Side-chain preferences of a nanobody modelled against FeaR

An aspartate exposed on a helix, with arginines and aromatic rings for neighbours, marks the site studied here on the transcriptional activator FeaR of Klebsiella pneumoniae. Every structure and outcome below reflects how a prediction model sees the interface, and none comes from an experiment.

The target sequence is: MRPVLHQRDPAPSRREKQFQKIIALIDASIQSEHLRPEWLASETGMSVRSLYRLFADQGLVVAQYIKNRRLDLCAQALQNVHDDEKLAGIGYRWGFSDHSHFSTAFKQRFGVTPGEYRKRCR

The starting nanobody is: ELQLVESGGGLVQAGGSLTVSCAASGFPISTNLTGWSRQAPGKERELVAYIFLAGVTIYEDTVKGRFTISRDNAKNTLYLQMNSLKPEDTAMYYCARSTLGVNDPDYWGQGTQVTVSG

Predicted starting complex, target first:
């Protein structure tokens, strides 16, 4: 059997632990305007090129991952929001500065607009 | 090297239940959009259920309330619990990963066959 071994949960590799550390830092910083690949590389003591390669090994682009993570947090907020919170406010809370761009990106990821998504969750 | 391996398919009577599993390797499911699609003979592959990074889920309308997607991040394994199965649920079930959105999977496995009789 490949990396998921026959016994128990295998210990994470050094690269997997490094990747998880970066994911945790992204999550802790997700609302910050300073969250960019250069900042991440600096905070974790690696080159930007190494950061890009670490994400590429996972089939990811770091900037797209940050955007996707923000969209998923928007969707989570839409599940838990009372009717009085506006859709634009949720986009802004999670780092989107343009409601139209937020709605388009959200639809690309979830297959429905933020408004449609909220209705389907109710 | 990215891999998705489905298991747990089989023959089940209408009204019965079945759980299929997907072991992922080469990436953590906790950081990726993953889910299930299915394809019946002569039909197009259709979305069944997806689970997003924050744990939110999307279901196809005809399975909503009967199917439950879940994951175990420690085992890097995705699950689909299927209850109240109907003959119409007969299909090859594929585990999928997507980096963009639910309509554009970039990896999936070989599939596991679910056949509902009766």
């Amino acid at each position: 059997m490949r990396p998921v071994l026959h016994q128990r949960d295998p210990a994470p590799s050094r690269r997997e632990k490094q990747f998880q550390k970066i994911i945790a830092l992204i999550d802790a910083s997700i609302q910050s305007e300073h969250l960019r690949p250069e900042w991440l590389a600096s905070e974790t003591g690696m080159s930007v090129r190494s950061l890009y390669r670490l994400f590429a090994d996972q089939g990811l682009v770091v900037a797209q991952y940050i955007k996707n993570r923000r969209l998923d947090l928007c969707a989570q907020a839409l599940q838990n929001v009372h009717d009085d919170e506006k859709l634009a406010g949720i986009g802004y809370r999670w780092g989107f500065s343009d409601h139209s761009h937020f709605s388009t990106a959200f639809k690309q990821r979830f297959g429905v607009t933020p408004g449609e998504y909220r209705k389907r969750c109710r | 090297e990215l891999q998705l391996v489905e298991s747990g398919g089989g023959l089940v009577q209408a009204g019965g239940s079945l759980t299929v599993s997907c072991a992922a390797s080469g990436f953590p499911i906790s950081t990726n959009l993953t889910g299930w699609s299915r394809q019946a003979p002569g039909k197009e592959r259709e979305l069944v259920a997806y689970i997003f990074l924050a744990g939110v889920t999307i279901y196809e309308d005809t399975v909503k309330g009967r199917f439950t997607i879940s994951r175990d991040n420690a085992k890097n394994t995705l699950y689909l619990q299927m209850n109240s199965l109907k003959p119409e649920d007969t299909a090859m079930y594929y585990c999928a990963r997507s980096t963009l959105g639910v309509n554009d999977p970039d990896y999936w496995g070989q599939g596991t066959q679910v056949t509902v009789s009766g």

The aspartate, target D72, meets F52, L53 and A54 in the binder's CDR2 loop. CDR1 rests T31 against target F19, I23 and Y65, while CDR3 forms hydrogen bonds with target Q58, N68 and R109. Each variant makes one swap in the binder and is compared with the baseline, the best design up to that point.

F27W enlarges a CDR1 ring that only grazes target Q58. Predicted binding is about the same, and the baseline stands. The tryptophan lies more fully against Q58, but extra aromatic surface on this polar residue seems to add little.

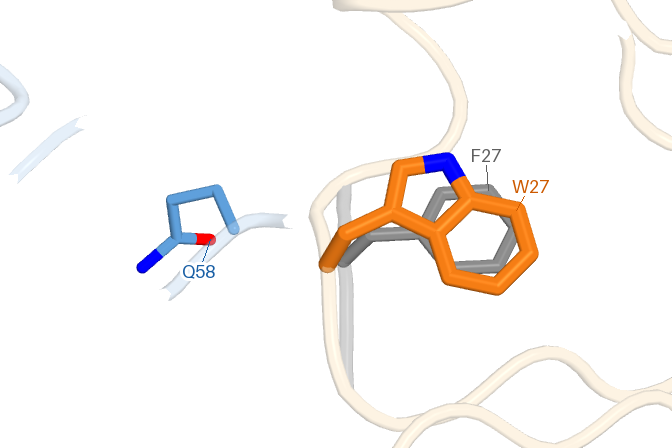
F27W is shown beside target Q58, with the old side chain in gray, the new one in orange and the target residue in blue. Each close-up shows one of several predicted models, with close polar atoms joined by dashes; some don't hold up in repeat predictions, and the text doesn't count them.

P28L replaces the neighbouring proline, which brushes target F19 and Q58. Computed binding goes up sharply, and this variant becomes the baseline. The leucine makes similarly light contacts and adds one with target Q20, too little to explain the gain. It may free the loop from proline's backbone constraint while offering F19 a longer hydrophobic partner.

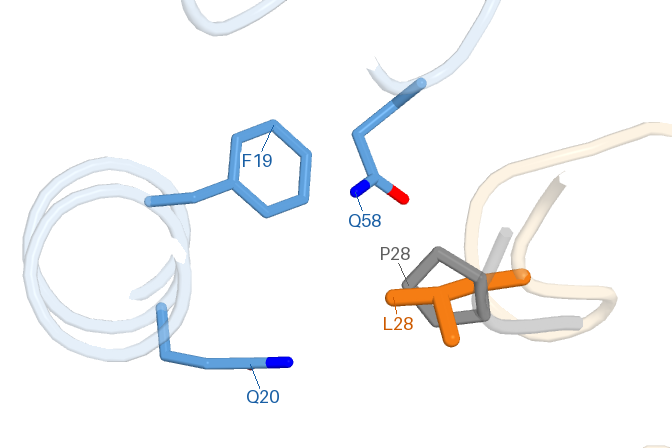
P28L is shown with target F19, Q20 and Q58.

In CDR2, A54H alters an alanine that sits against target D72 and hydrogen-bonds through its backbone to target Q76. The variant is inferior by the score and is dropped. Histidine instead bonds to target R69 and leans on R69 and L73, while binder L53 and V56 lose their packing with target D72 and A75, respectively. The larger side chain probably unseats its neighbours.

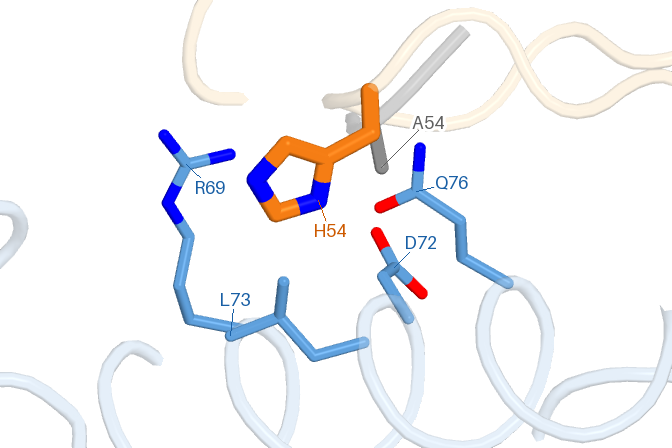
A54H is shown with target R69, D72, L73 and Q76.

R97N shortens a CDR3 arginine that, in this baseline, lightly touches target Q58 and G59. Predicted binding is weaker, so arginine stays. The asparagine has no lasting contact with the target, which suggests that reach matters here. A new backbone hydrogen bond from binder L28 to Q58 and packing of binder T31 against target F19 do not compensate.

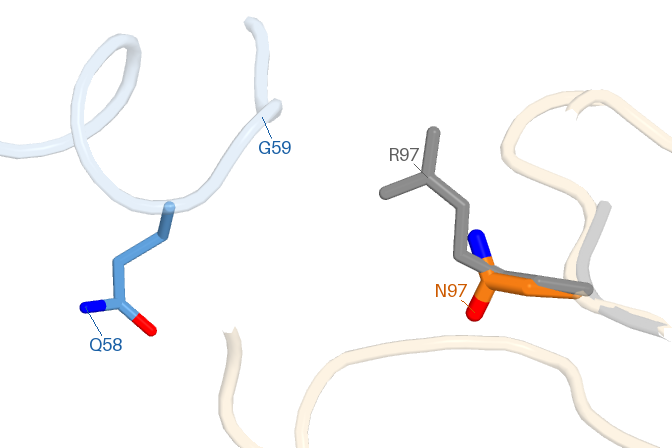
R97N appears beside target Q58 and G59.

G101Y puts a ring on a CDR3 glycine that skims target Q108 and R109. By the model, the variant is far less likely to bind, and it is set aside. It cannot be placed reliably on the target, so its contacts are unknown. The loop may need the small size or backbone freedom of glycine.

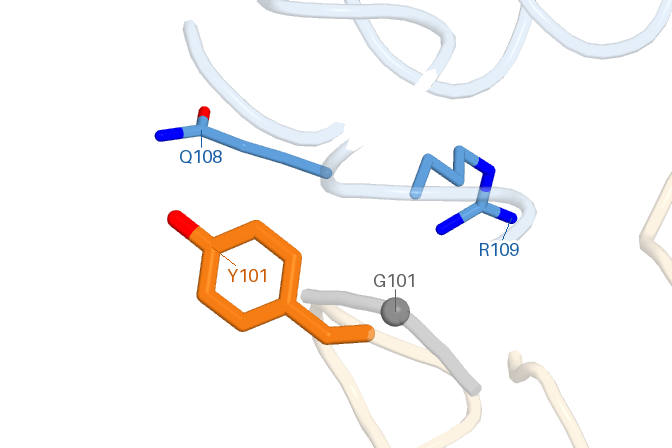
G101Y is shown with target Q108 and R109.

I29L changes a CDR1 residue that has no consistent contact with the target. Computed binding holds level, and isoleucine is kept. Leucine finds no partner either, although binder T31 gains packing against target F19. Exchanging similar side chains that do not engage the target appears to matter little.

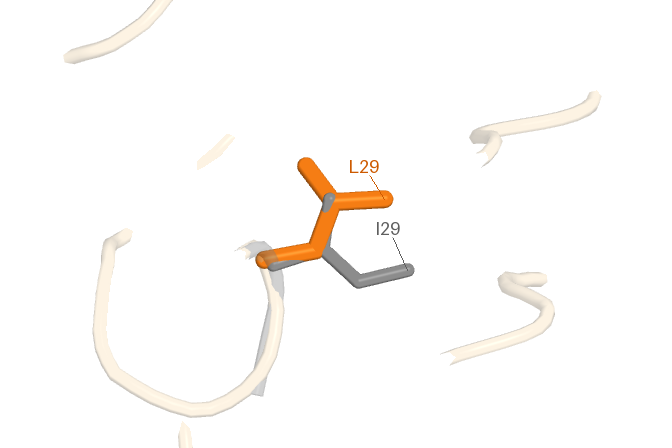
I29L is shown with no target residue near enough to draw.

R97Y trades the arginine at the edge of target Q58 and G59 for an aromatic residue. Computed binding goes down steeply, and the swap is discarded. The tyrosine makes only a glancing contact with target L60. Since asparagine also falls short, the position seems to prefer the length, flexibility or charge of arginine.

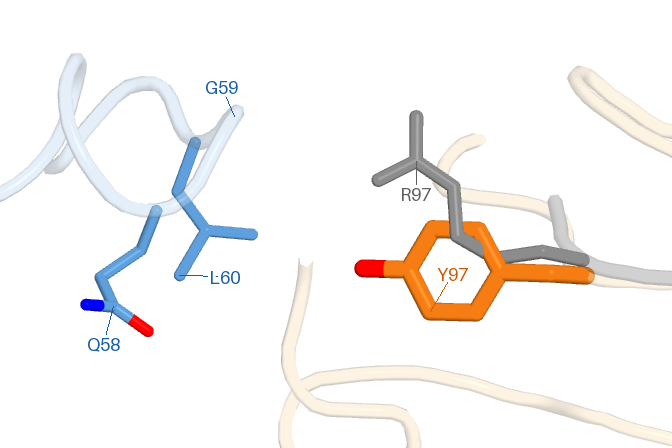
R97Y appears with target Q58, G59 and L60.

L53R introduces a charge where the CDR2 leucine nestles against target Y65, R69 and D72, with its backbone hydrogen-bonded to D72. Predicted binding is much weaker, leaving the baseline unchanged. The model finds no dependable arrangement for the complex. A plausible cause is that arginine gives up hydrophobic packing and brings a positive charge close to R69.

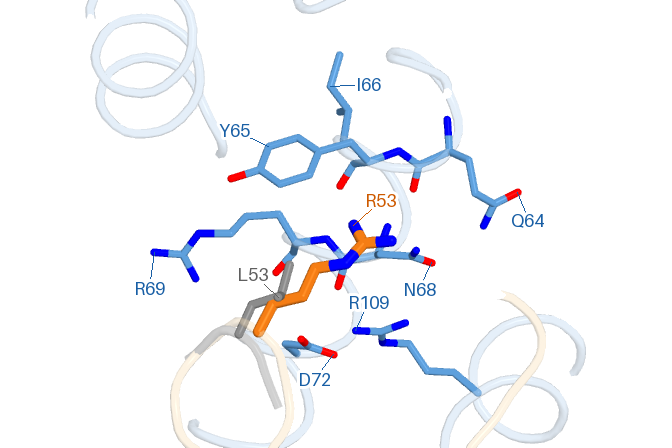
L53R is laid onto the earlier design's pose, among target residues including Y65, R69 and D72.

V56Y replaces a CDR2 valine that fits against target A75, Q76 and Q79. The variant is less likely to bind, by the model, and is not retained. Tyrosine reaches target Q79, F110 and Y117 and hydrogen-bonds to Y117. However, binder L53 and A54 both lose their packing with target D72, and L53 loses its backbone bond to it. The ring apparently wins its contacts by lifting the loop off the aspartate.

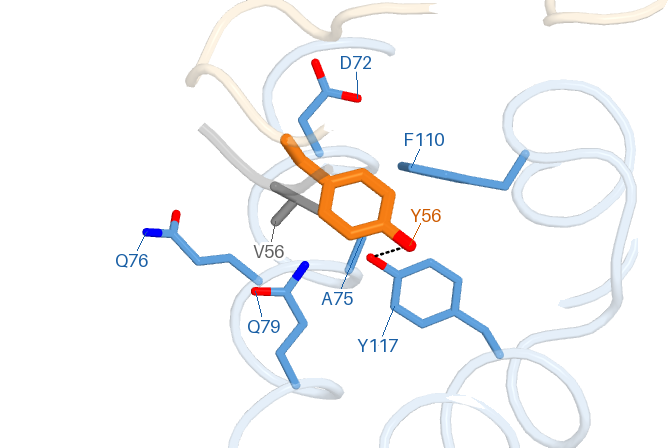
V56Y is shown with target D72, A75, Q76, Q79, F110 and Y117.

T99H changes a CDR3 residue whose backbone hydrogen-bonds to target N68. The two designs are comparable by the score, so threonine remains. Histidine keeps the bond, as might be expected of a main-chain contact. Elsewhere, binder L28 gains a backbone bond to target Q58 and binder T31 settles against target F19, while binder V56 loses its packing with target A75.

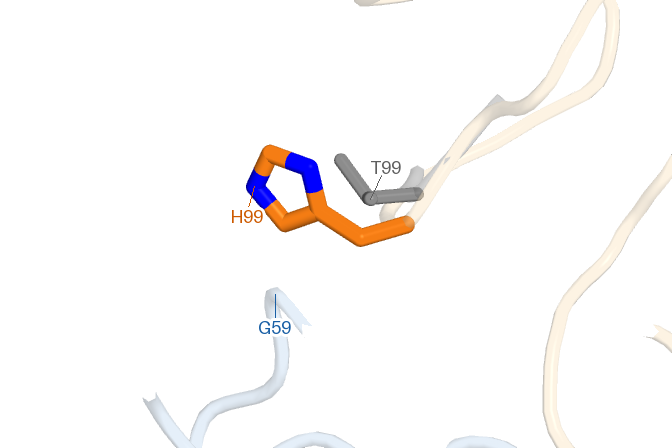
T99H appears near target G59.

L53I moves the branch point of the leucine that lies against target Y65, R69 and D72. Predicted binding is stronger, and the swap joins P28L in the baseline. Isoleucine retains the packing with Y65 and R69 and the backbone bond to D72, though it no longer presses against D72. Binder A54 gains its own backbone bond to D72, while binder L33 loses its packing with target R109. Branching nearer the backbone may help align the loop with the aspartate.

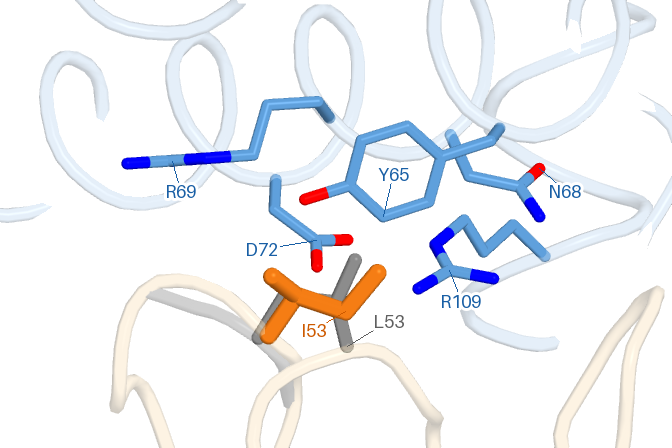
L53I is shown with target Y65, N68, R69, D72 and R109.

L28P restores proline where the leucine now rests on target F19. The result is far inferior by the score, and leucine stays. Proline manages only a faint contact with target Q58. This agrees with the earlier comparison and points to hydrophobic contact, backbone freedom or both as leucine's advantage.

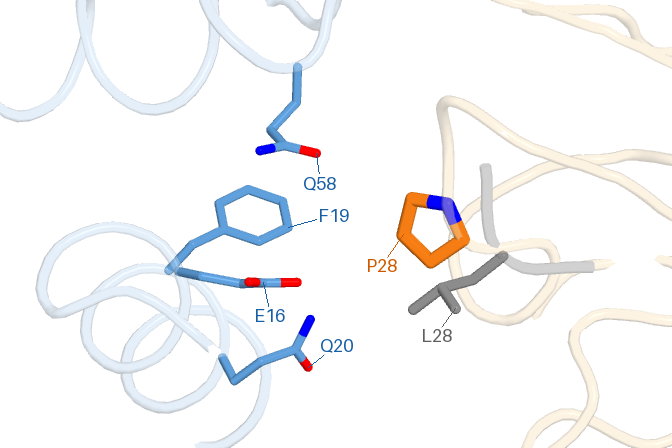
L28P appears with target E16, F19, Q20 and Q58.

V56F enlarges the valine, which in this baseline contacts target A75, Q76, Q79 and F110. Computed binding goes down, so valine is retained. Phenylalanine lies against target D72, A75, Q76 and F110, but binder I53 and A54 lose their backbone bonds to D72, and binder T31 comes away from target Y65. New hydrogen bonds from binder L28 and R97 to target Q58 do not offset this. As with tyrosine, a ring here seems to disturb the hold on D72.

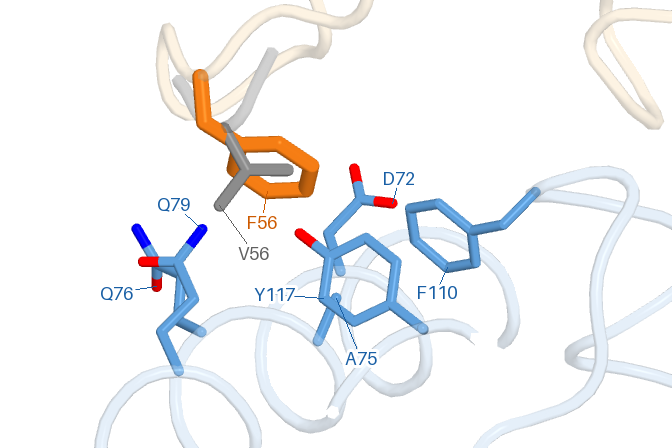
V56F is shown with target D72, A75, Q76, Q79, F110 and Y117.

F27N puts a small amide in place of the ring that brushes target Q58. Predicted binding is essentially unchanged, and the swap is not carried forward. Asparagine hydrogen-bonds to target E16, Q20 and Q58 and lies against target F19, and binder R97 gains a bond to the backbone of target G59. Binder L28 and T31, however, lose their packing with target F19 and I23, respectively, so gains and losses may cancel.

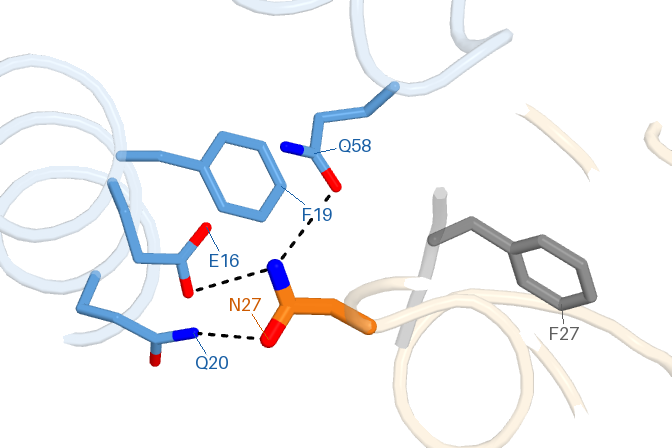
F27N is shown with target E16, F19, Q20 and Q58, with the old binder laid onto the new pose.

F27K exchanges the same phenylalanine, on the fringe of target Q58, for a long, positively charged side chain. By the model, binding becomes much less likely, and the baseline holds. Lysine runs along target Q58 and G59, and binder L28 gains a backbone bond to Q58, but binder L100 loses its backbone bond to target R109. The charge may unsettle CDR3, although these contacts do not clearly explain so large a drop.

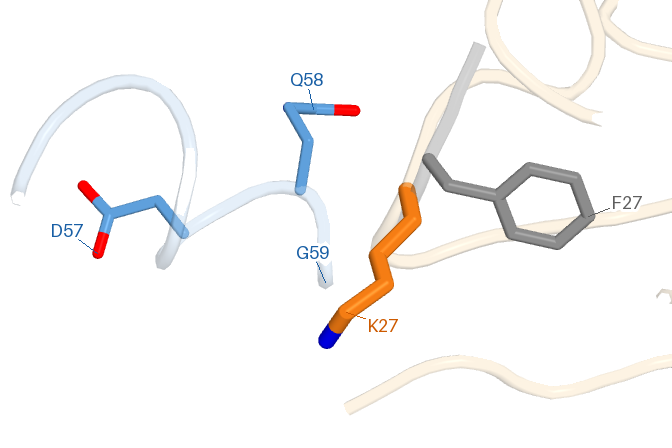
F27K appears beside target D57, Q58 and G59.

F27T places a short, hydroxyl-bearing side chain where the ring skims target Q58. This variant is superior by the score and becomes the baseline. Threonine hydrogen-bonds to the backbone of Q58, and binder R97 bonds to the backbone of target G59. Unlike asparagine, threonine adds polar contacts without costing CDR1 its packing, which may account for the difference.

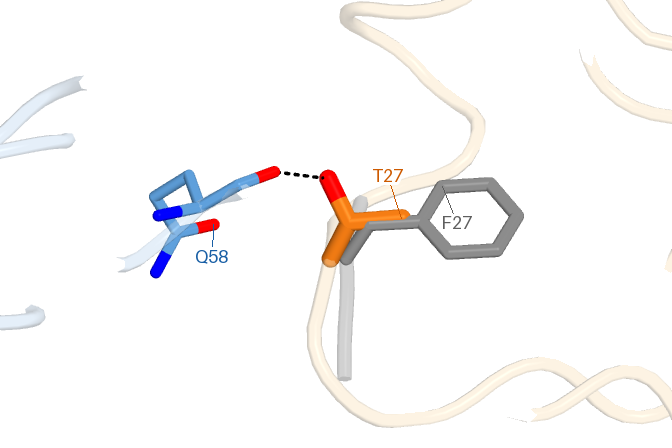
F27T is shown beside target Q58.

G101R adds a long, charged side chain to the glycine that lightly meets target Q108 and R109. Predicted binding is far weaker, and glycine is kept. The arginine lies against Q108 and binder T99 gains contact with target L60, but binder T27 and R97 lose their bonds to the target backbone at Q58 and G59. Repulsion from R109 could contribute, yet the tyrosine result suggests that bulk or lost flexibility is the shared problem.

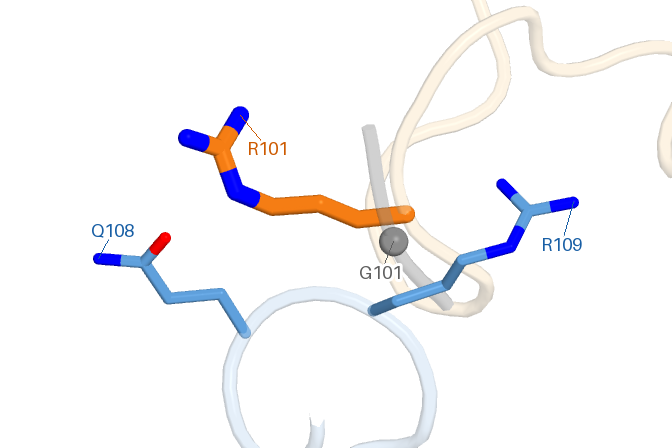
G101R appears with target Q108 and R109.

I53H substitutes a polar ring for the isoleucine that contacts target Y65 and R69 and bonds through its backbone to target D72. Computed binding goes down by a wide margin, so isoleucine remains. Histidine keeps the backbone bond and the R69 contact, and adds a hydrogen bond to R69, but the packing with Y65 disappears. So do the bonds from binder A54 to D72 and from binder R97 to target G59. Together with the arginine result, this suggests that the position needs an aliphatic side chain.

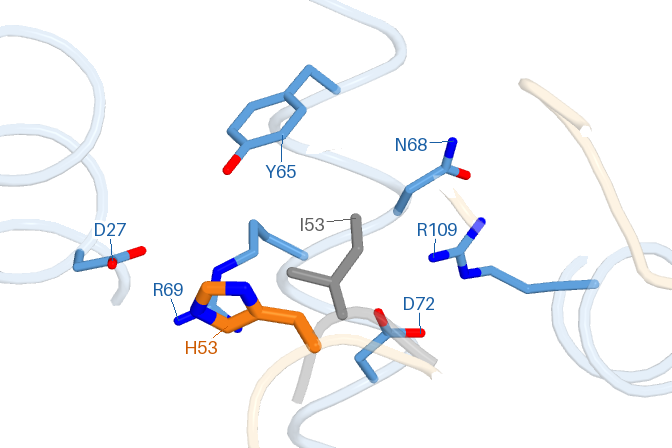
I53H is shown among target residues including Y65, R69 and D72.

L100D places an acid in CDR3, where leucine rests against target Q64 and makes a backbone hydrogen bond to target R109. The variant is markedly inferior by the score and is discarded. No trustworthy model of the complex emerges. Aspartate presumably removes useful nonpolar surface and brings a charge that is costly to bury.

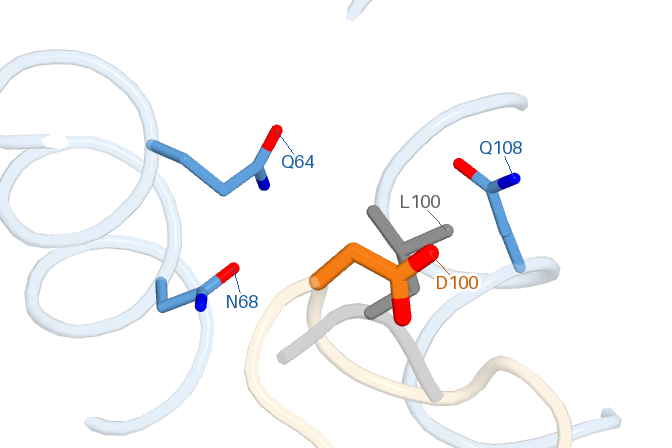
L100D is laid onto the earlier design's pose, with target Q64, N68 and Q108.

The best design overall combines F27T, P28L and L53I. Its predicted binding is far stronger than that of the start, and its interface is modelled with moderate confidence.

Its sequence is: ELQLVESGGGLVQAGGSLTVSCAASGTLISTNLTGWSRQAPGKERELVAYIFIAGVTIYEDTVKGRFTISRDNAKNTLYLQMNSLKPEDTAMYYCARSTLGVNDPDYWGQGTQVTVSG

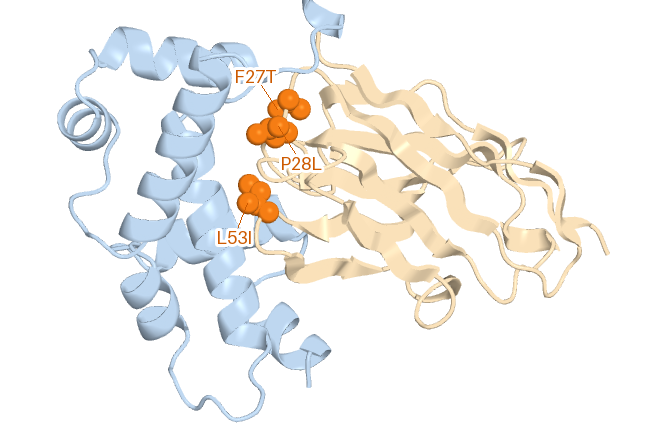
The final complex is shown with the target in pale blue, the binder in pale orange and the side chains that differ from the start as orange spheres.

Against this target, the predictions favor a compact CDR2 whose backbone at binder positions 53 and 54 hydrogen-bonds to target D72. That means a branched aliphatic residue at 53, preferably isoleucine, against target Y65 and R69, with a small alanine at 54 and valine at 56. In CDR1 they favor leucine at 28 beside target F19 and threonine at 27 to meet the backbone of target Q58. In CDR3 they favor arginine at 97 reaching target G59, leucine at 100 against target Q64, and glycine at 101, between residues whose backbones bond to target R109. Binder T31, L33, F52 and V102 also carry the modelled interface, though no variant tests them, while positions 29 and 99 each tolerate the one swap tried.

The predictions disfavor arginine or histidine at binder position 53, rings at 54 or 56, lysine at 27, proline at 28, asparagine or tyrosine at 97, aspartate at 100 and bulky residues at 101. More generally, they count against a larger side chain that gains contacts of its own while loosening its neighbours' hold on target D72.